Side-chain changes in a minibinder against a Nocardioides maleylpyruvate isomerase domain protein

The starting design was a 67-residue minibinder that laid two helices across its target, a mycothiol-dependent maleylpyruvate isomerase metal-binding domain-containing protein from Nocardioides. All structures and binding effects described here were computed, not measured.

Target sequence, possibly one domain of the protein: MPTLQATYLRAAHTFRAVLDRVGAADLVRPVPSCPGWTVSDVVTHVLEHHEHVLGARLAGDVTGDLMATYAAAIPDDPALAATAPYDTLELTLHAWDVARALEADLRLGEDQLTFLEVLAREAGDTLYAEEGFARLEGDAADPAGLDRQGLALLPFGRREDATA

Starting binder: GLSPKERDNQARLAVLDKELQEAFEVHFAVARELSKRPMTEENKARVLATLMEYILKAKAYWAVADE

A model of the two together, with the target as the first chain:
């Protein structure tokens, strides 16, 4: 079984790879899976969240590579380790969100799909609790025609063919 | 002990990391200040410019880190 640190790093690497594709003109693109948000809003949200969660851990050794700092702290920081599965999820989903806004086809690895599937199963209806994910309804929730990745994203309110 | 090549890469990464940190700090300082104000087109453009600068510095850092 991959470590929590390795799972987080996989998601961070995925998000980094998508950011490599972002140019200045892309920053204003609407993100279909995050209504009302542009690419810049999603990227800023990820960065602000990491700054907030890391908090005092940034004191005295601040680096612009927040995700590397986060990953390095996981093995020795139980509070951070407790939030790392959620932050891994956020990085994975927002990488997909930005890739979609760029009209790029992001393919998640088998390990990443397993992570999404297990997390959705373990969380169950708590995903949809107050301030949670929006539950897809009707045709948007229809599993017909979706591959493994498309099915893995549905519990998190994401449907792969929204822009195609 | 680091090889001469490894020492050179670490020196380059240290410079790029400092630039990335500065771009990060600029972006959040601007974003935080402008969150207190109406999001006019001018203010949005300022925030976007700082974010793009961060992204460019991150790309430069990652290119050397991946060597």
């Amino acid at each position: 079984m991959p470590t929590l640190q390795a799972t987080y790093l996989r998601a961070a690497h995925t998000f980094r790879a998508v950011l490599d594709r972002v140019g200045a003109a892309d920053l204003v693109r609407p993100v279909p899976s995050c209504p009302g948000w542009t690419v810049s809003d999603v990227v800023t949200h990820v960065l602000e969240h990491h700054e907030h969660v890391l908090g005092a851990r940034l004191a005295g050794d601040v680096t612009g590579d927040l995700m590397a700092t986060y990953a390095a702290a996981i093995p020795d920081d139980p509070a951070l380790a407790a939030t790392a599965p959620y932050d891994t999820l956020e990085l994975t989903l927002h990488a997909w969100d930005v890739a979609r806004a760029l009209e790029a086809d992001l393919r998640l690895g088998e390990d990443q799909l397993t992570f999404l599937e297990v997390l959705a199963r373990e969380a169950g209806d708590t995903l949809y609790a107050e301030e949670g994910f929006a539950r897809l309804e009707g045709d948007a929730a229809d599993p017909a025609g979706l591959d493994r990745q498309g099915l893995a994203l549905l519990p998190f309110g994401r449907r792969e063919d929204a822009t195609a | 002990g680091l090889s001469p090549k490894e020492r050179d890469n670490q020196a380059r990464l240290a410079v790029l990391d400092k630039e990335l940190q500065e771009a990060f700090e600029v972006h959040f300082a601007v974003a935080r200040e402008l969150s207190k104000r109406p999001m006019t087109e001018e203010n949005k453009a300022r925030v976007l410019a700082t974010l793009m600068e961060y992204i460019l510095k991150a790309k430069a850092y990652w290119a050397v880190a991946d060597e």

On binder helix 1, D17 and L20 met the target loop at T63 and G64, while F24, F28 and R32 gathered around target E51. On binder helix 2, L51 and Y54 rested against the target helix carrying S40, V43 and L47, and Y61 touched target D65. Binder M52, K59, W62 and D66 followed the target stretch from L27 back to R16. Each mutant was made from the best design so far, called the reference, and compared with it.

1. With D17N in place, the target was predicted to be engaged about as well as by the reference. The helix 1 aspartate had hydrogen-bonded to target T63, and the similarly sized asparagine stayed against T63 without that bond. Neither the charge nor the bond seemed essential here. The reference kept D17.

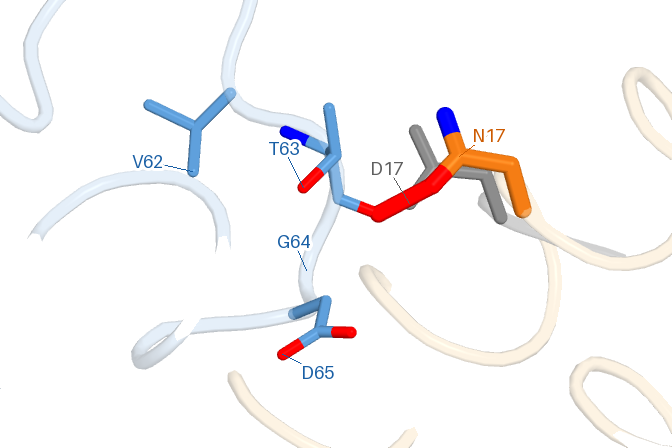
D17N beside target V62, T63, G64 and D65, with the old side chain gray, the new one orange and target residues blue. Only one of the repeated predictions is pictured each time, with dashes for its possible hydrogen bonds; the discussion ignores those that don't recur across predictions.

2. In the model, L20V rendered the binder no more or less sticky toward the target. The shorter valine still reached target G64 from helix 1, although binder F28 lost contact with target E51. A smaller aliphatic group apparently sufficed against this loop, but the mutation was not kept.

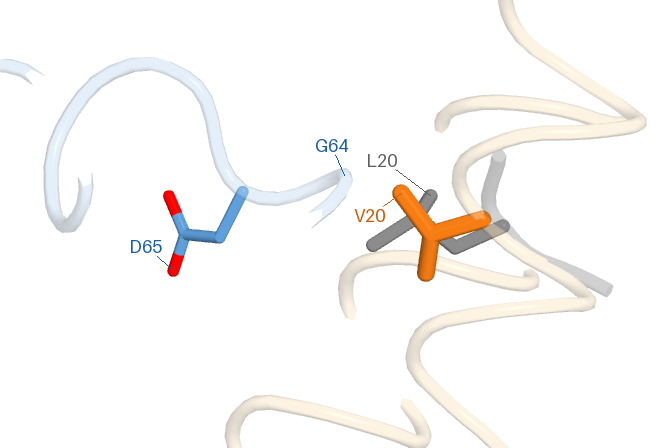
L20V shown with target G64 and D65.

3. For H27L, predicted binding to the target was lower. The helix 1 histidine had only grazed target T44, and the mutant could not be placed reliably, so its contacts offered no explanation. Possibly the threonine hydroxyl preferred a polar neighbour to leucine. H27 stayed.

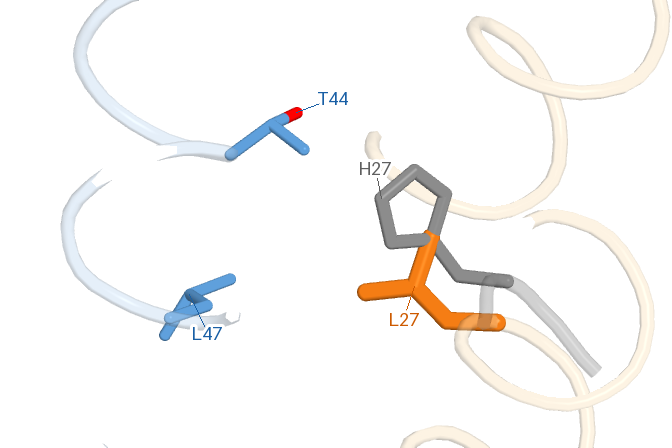
H27L shown with target T44 and L47.

4. Once L20Y was introduced, the design became a weaker binder in the prediction. Leucine had lain against target G64, whereas the tyrosine mutant had no dependable bound arrangement. Since valine was tolerated, a large aromatic ring may have been too bulky so near the loop backbone. L20 was retained.

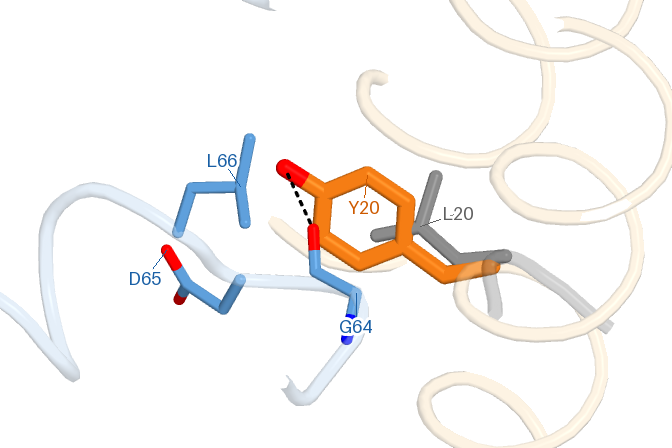
L20Y next to target G64, D65 and L66.

5. With M52Q in place, modelled engagement of the target matched the reference. The helix 2 methionine had spread over target G23, A24 and L27, while the more polar glutamine touched only A24. The wider hydrophobic coverage thus seemed to add little. The reference was unchanged.

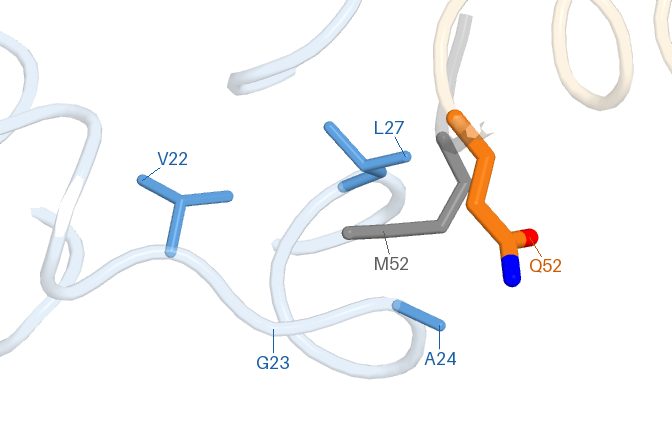
M52Q alongside target V22, G23, A24 and L27.

6. W62Q made the binder less sticky toward the target, according to the calculation. Late in helix 2, tryptophan had covered target R16, L19 and D20. No trustworthy placement emerged for the mutant, but losing the broad ring surface was a plausible cause, as glutamine offers much less area to bury. W62 remained.

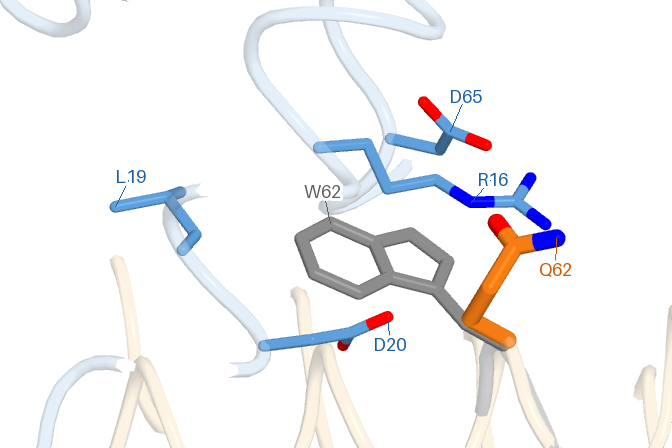
W62Q, laid onto the earlier design's pose, with target R16, L19, D20 and D65.

7. For D66W, computed binding to the target was steady. Near the binder's C-terminus, the aspartate's salt bridge to target R16 gave way to tryptophan lying against the same arginine. Arginine can partner both carboxylates and aromatic rings, so one interaction may have compensated for the other. D66 was kept.

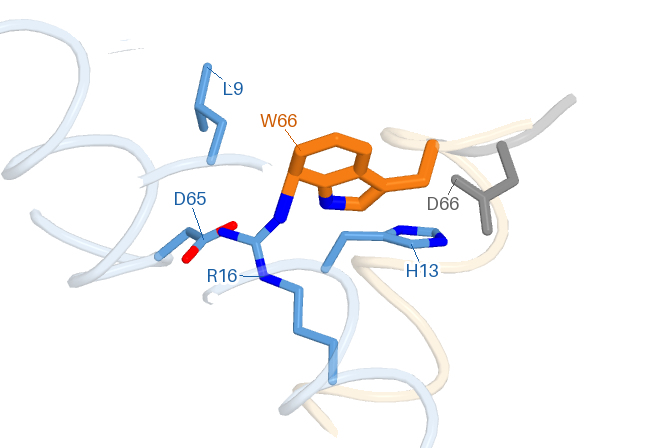
D66W with target L9, H13, R16 and D65.

8. Once Q21E was introduced, the binder was predicted to be neither tighter nor weaker. The helix 1 glutamine had skimmed target V62, T63 and G64. Glutamate settled against V62 but brought its negative charge near target D61. Elsewhere, binder F28 lost target E51 and binder L51 lost target V43. These shifts were apparently minor or offsetting, and Q21 stayed.

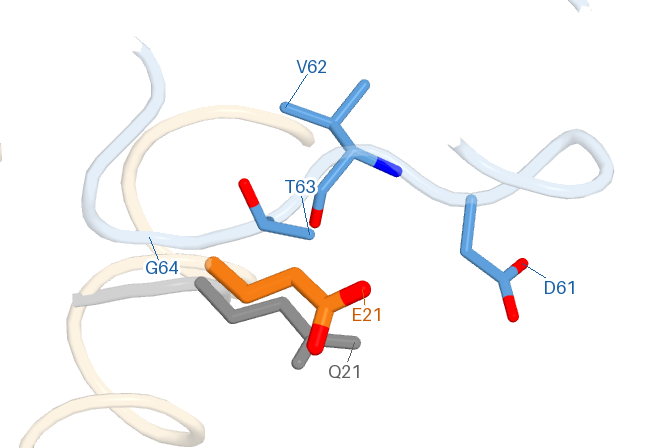
Q21E near target D61, V62, T63 and G64.

9. With V15I in place, the target was engaged as well as before in the model. Neither side chain made a lasting target contact from this helix 1 position, so the extra carbon presumably had nothing to act on. The starting design remained the reference.

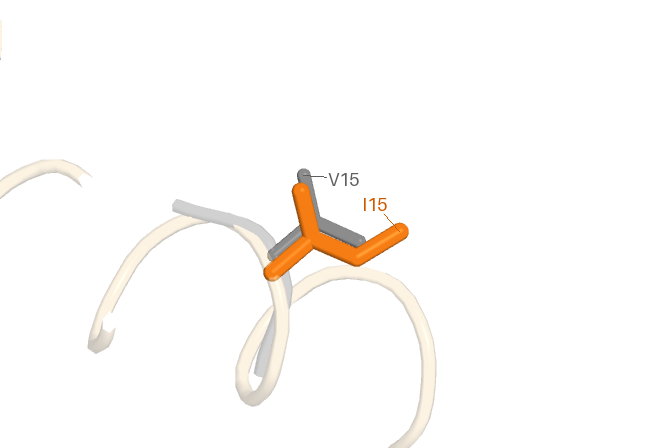
V15I, with no target residue close enough to be drawn.

10. L48D rendered the binder far stickier toward the target in the prediction. The helix 2 leucine had only brushed target L27, V28 and S40. Aspartate sat against L27 and hydrogen-bonded to S40. One turn away, binder K44 gained a hydrogen bond to target T38 and a salt bridge with target D41. A short hydrogen-bond acceptor seemed to suit this partly polar patch, perhaps letting the neighbouring turn settle in too. This mutant became the reference.

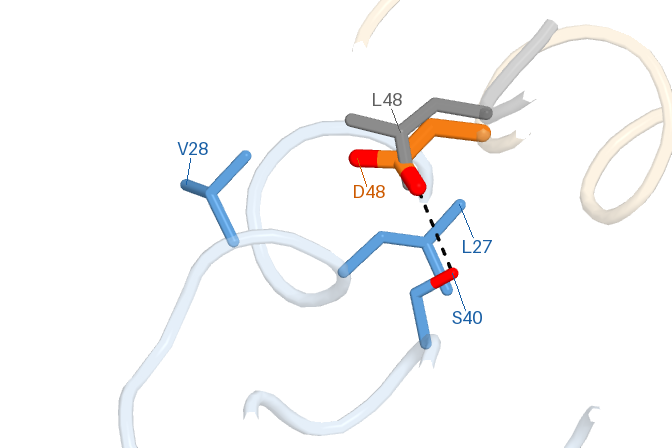
L48D shown with target L27, V28 and S40.

11. For M52Q, now on the L48D background, predicted binding held steady. As before, glutamine kept target A24 and gave up the methionine's contacts with target G23 and L27. The same result on both backgrounds suggested that those contacts were dispensable. The mutation was not carried forward.

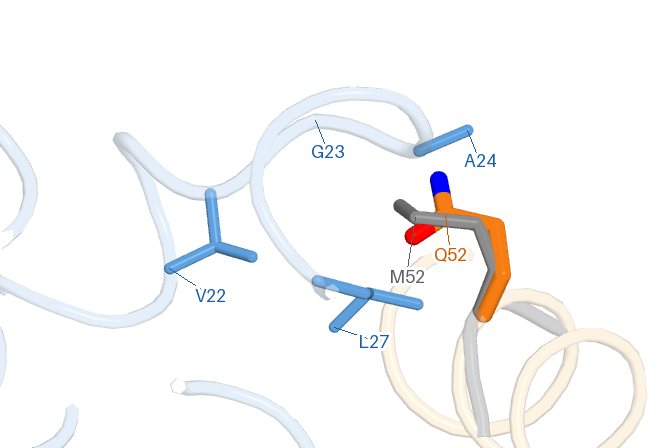
M52Q beside target V22, G23, A24 and L27.

12. Once Y54F was introduced, the modelled binder became weaker. Both rings rested on target L47 from helix 2, but removing the hydroxyl came with losses elsewhere. Binder D17 no longer hydrogen-bonded to target T63, binder Q21 left target G64, and binder W62 lost its hydrogen bond to target D65. The hydroxyl may have helped seat the binder against that loop, though the local contacts did not show how. Y54 stayed.

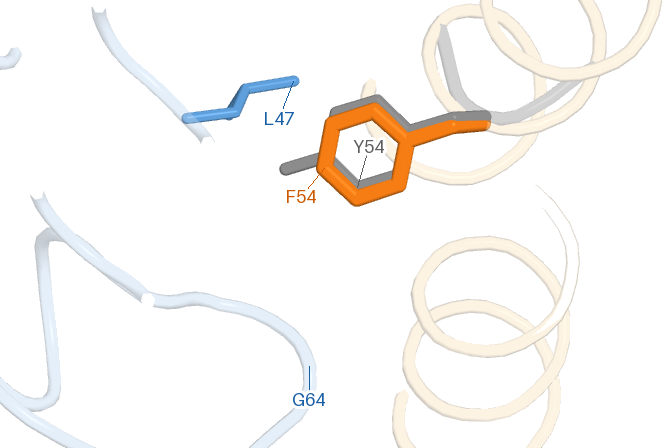
Y54F with target L47 and G64.

13. With D48F in place, the target was predicted to be engaged far worse than by the reference. Aspartate had touched target L27 and bonded to target S40, while the mutant yielded no credible docking. Phenylalanine cannot form that hydrogen bond and is bulkier than the original leucine, which fitted the idea that this site preferred something small and polar. D48 was retained.

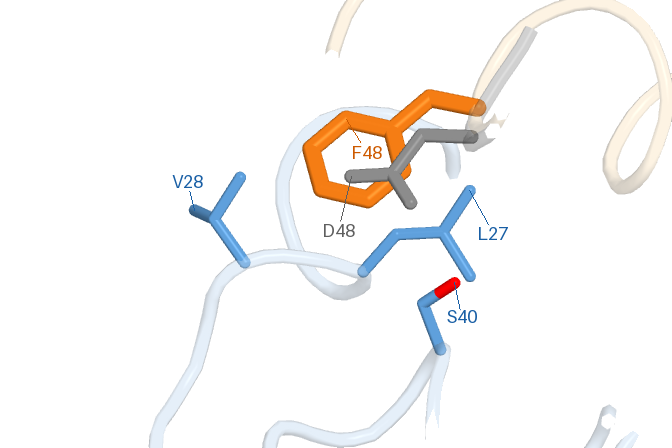
D48F next to target L27, V28 and S40.

14. W62Y left the binder's computed stickiness about the same. In this reference, tryptophan lay against target R16 and L19 and hydrogen-bonded to target D65. Tyrosine kept the R16 contact and the D65 bond but lost L19. Binder I55 picked up target V22, while binder Q21 lost its bond to the backbone of target V62. Set beside W62Q, this suggested that an aromatic ring with a hydrogen-bond donor was sufficient. W62 stayed.

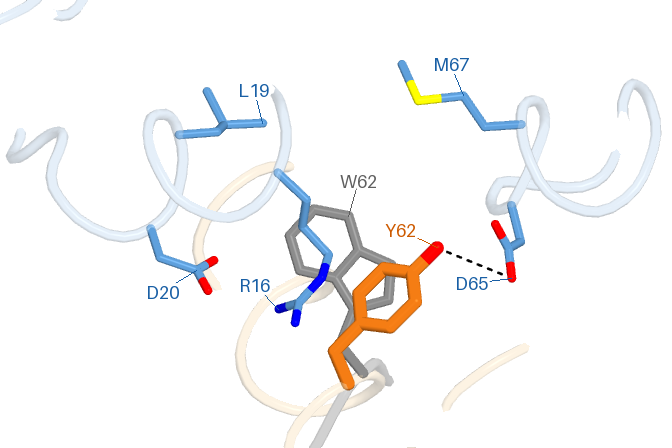
W62Y among target R16, L19, D20, D65 and M67.

15. For Y54R, predicted binding to the target was far lower. Arginine preserved the contact with target L47 and even added a salt bridge to target E51. However, binder D17 lost its bond to target T63, and binder Q21 and F24 lost target G64 and L66, respectively. As with Y54F, the hold on that loop loosened, which probably outweighed the new charge pair. The reference kept Y54.

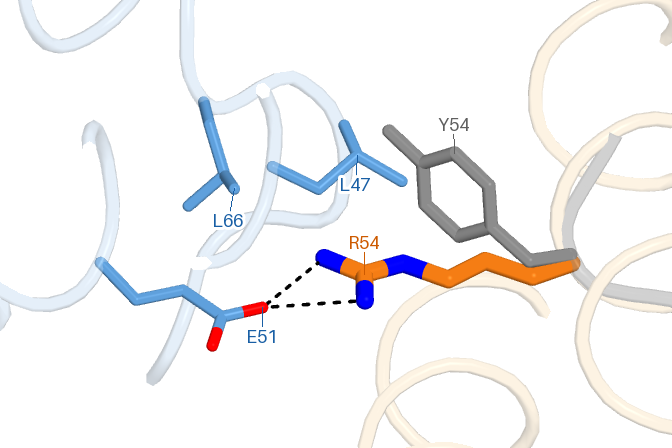
Y54R alongside target L47, E51 and L66.

16. Once F28M was introduced, the design became a tighter binder in the model. In the reference, this helix 1 phenylalanine touched target E48 and E51. Methionine held both and also reached target L47, while binder R32 regained the salt bridge with target E51 seen in the starting design. A flexible chain may have followed the helix surface better than a rigid ring and left room for the arginine. L48D+F28M became the reference.

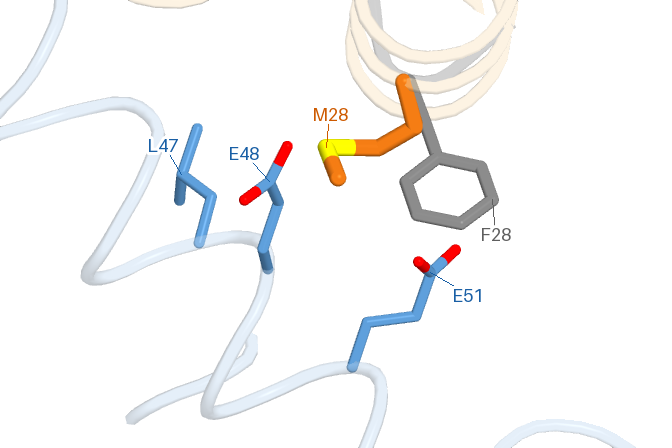
F28M shown with target L47, E48 and E51.

17. With K59R in place, predicted engagement was on a par with the reference. The helix 2 lysine had leaned on target D20 and hydrogen-bonded to the backbone of target D20 and V22. Arginine did the same, adding a bond to the backbone of target L19 and a salt bridge with D20. Lysine apparently already supplied what the site needed, and it was kept.

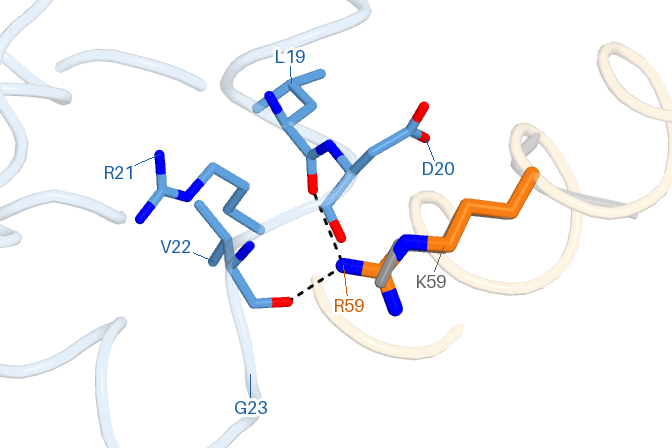
K59R with target L19, D20, R21, V22 and G23.

The best design overall was L48D+F28M. It was predicted to bind far better than the starting design, and its interface was modelled with confidence.

Final binder: GLSPKERDNQARLAVLDKELQEAFEVHMAVARELSKRPMTEENKARVDATLMEYILKAKAYWAVADE

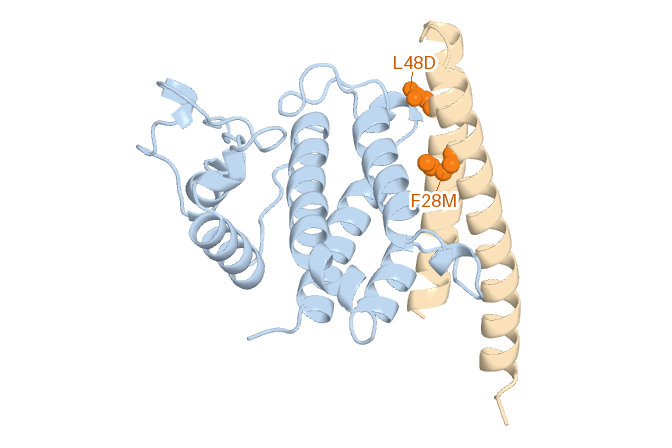
The whole final complex, with the target pale blue, the binder pale orange and the changed side chains M28 and D48 as orange spheres.

For this target, the predictions most strongly favored a short, polar side chain at binder position 48. Aspartate there bonded to target S40 and came with binder K44 engaging target T38 and D41. At binder position 28 they favored flexible, hydrophobic methionine across target L47, E48 and E51, with binder R32 pairing with E51. They also favored keeping tyrosine at binder position 54 against target L47, histidine at 27, which hydrogen-bonded to target T44 in the final model, tryptophan or tyrosine at 62, and a modest aliphatic residue at 20.

The binder changes to avoid, by these predictions, were a large hydrophobic residue at 48, phenylalanine or arginine at 54, leucine at 27, tyrosine at 20 and glutamine at 62. Binder positions 15, 17, 21, 52, 59 and 66 tolerated the substitutions tried. An added salt bridge did not by itself improve predicted binding, so each new contact was best judged alongside the rest of the interface, especially the hold on the target loop from T63 to D65.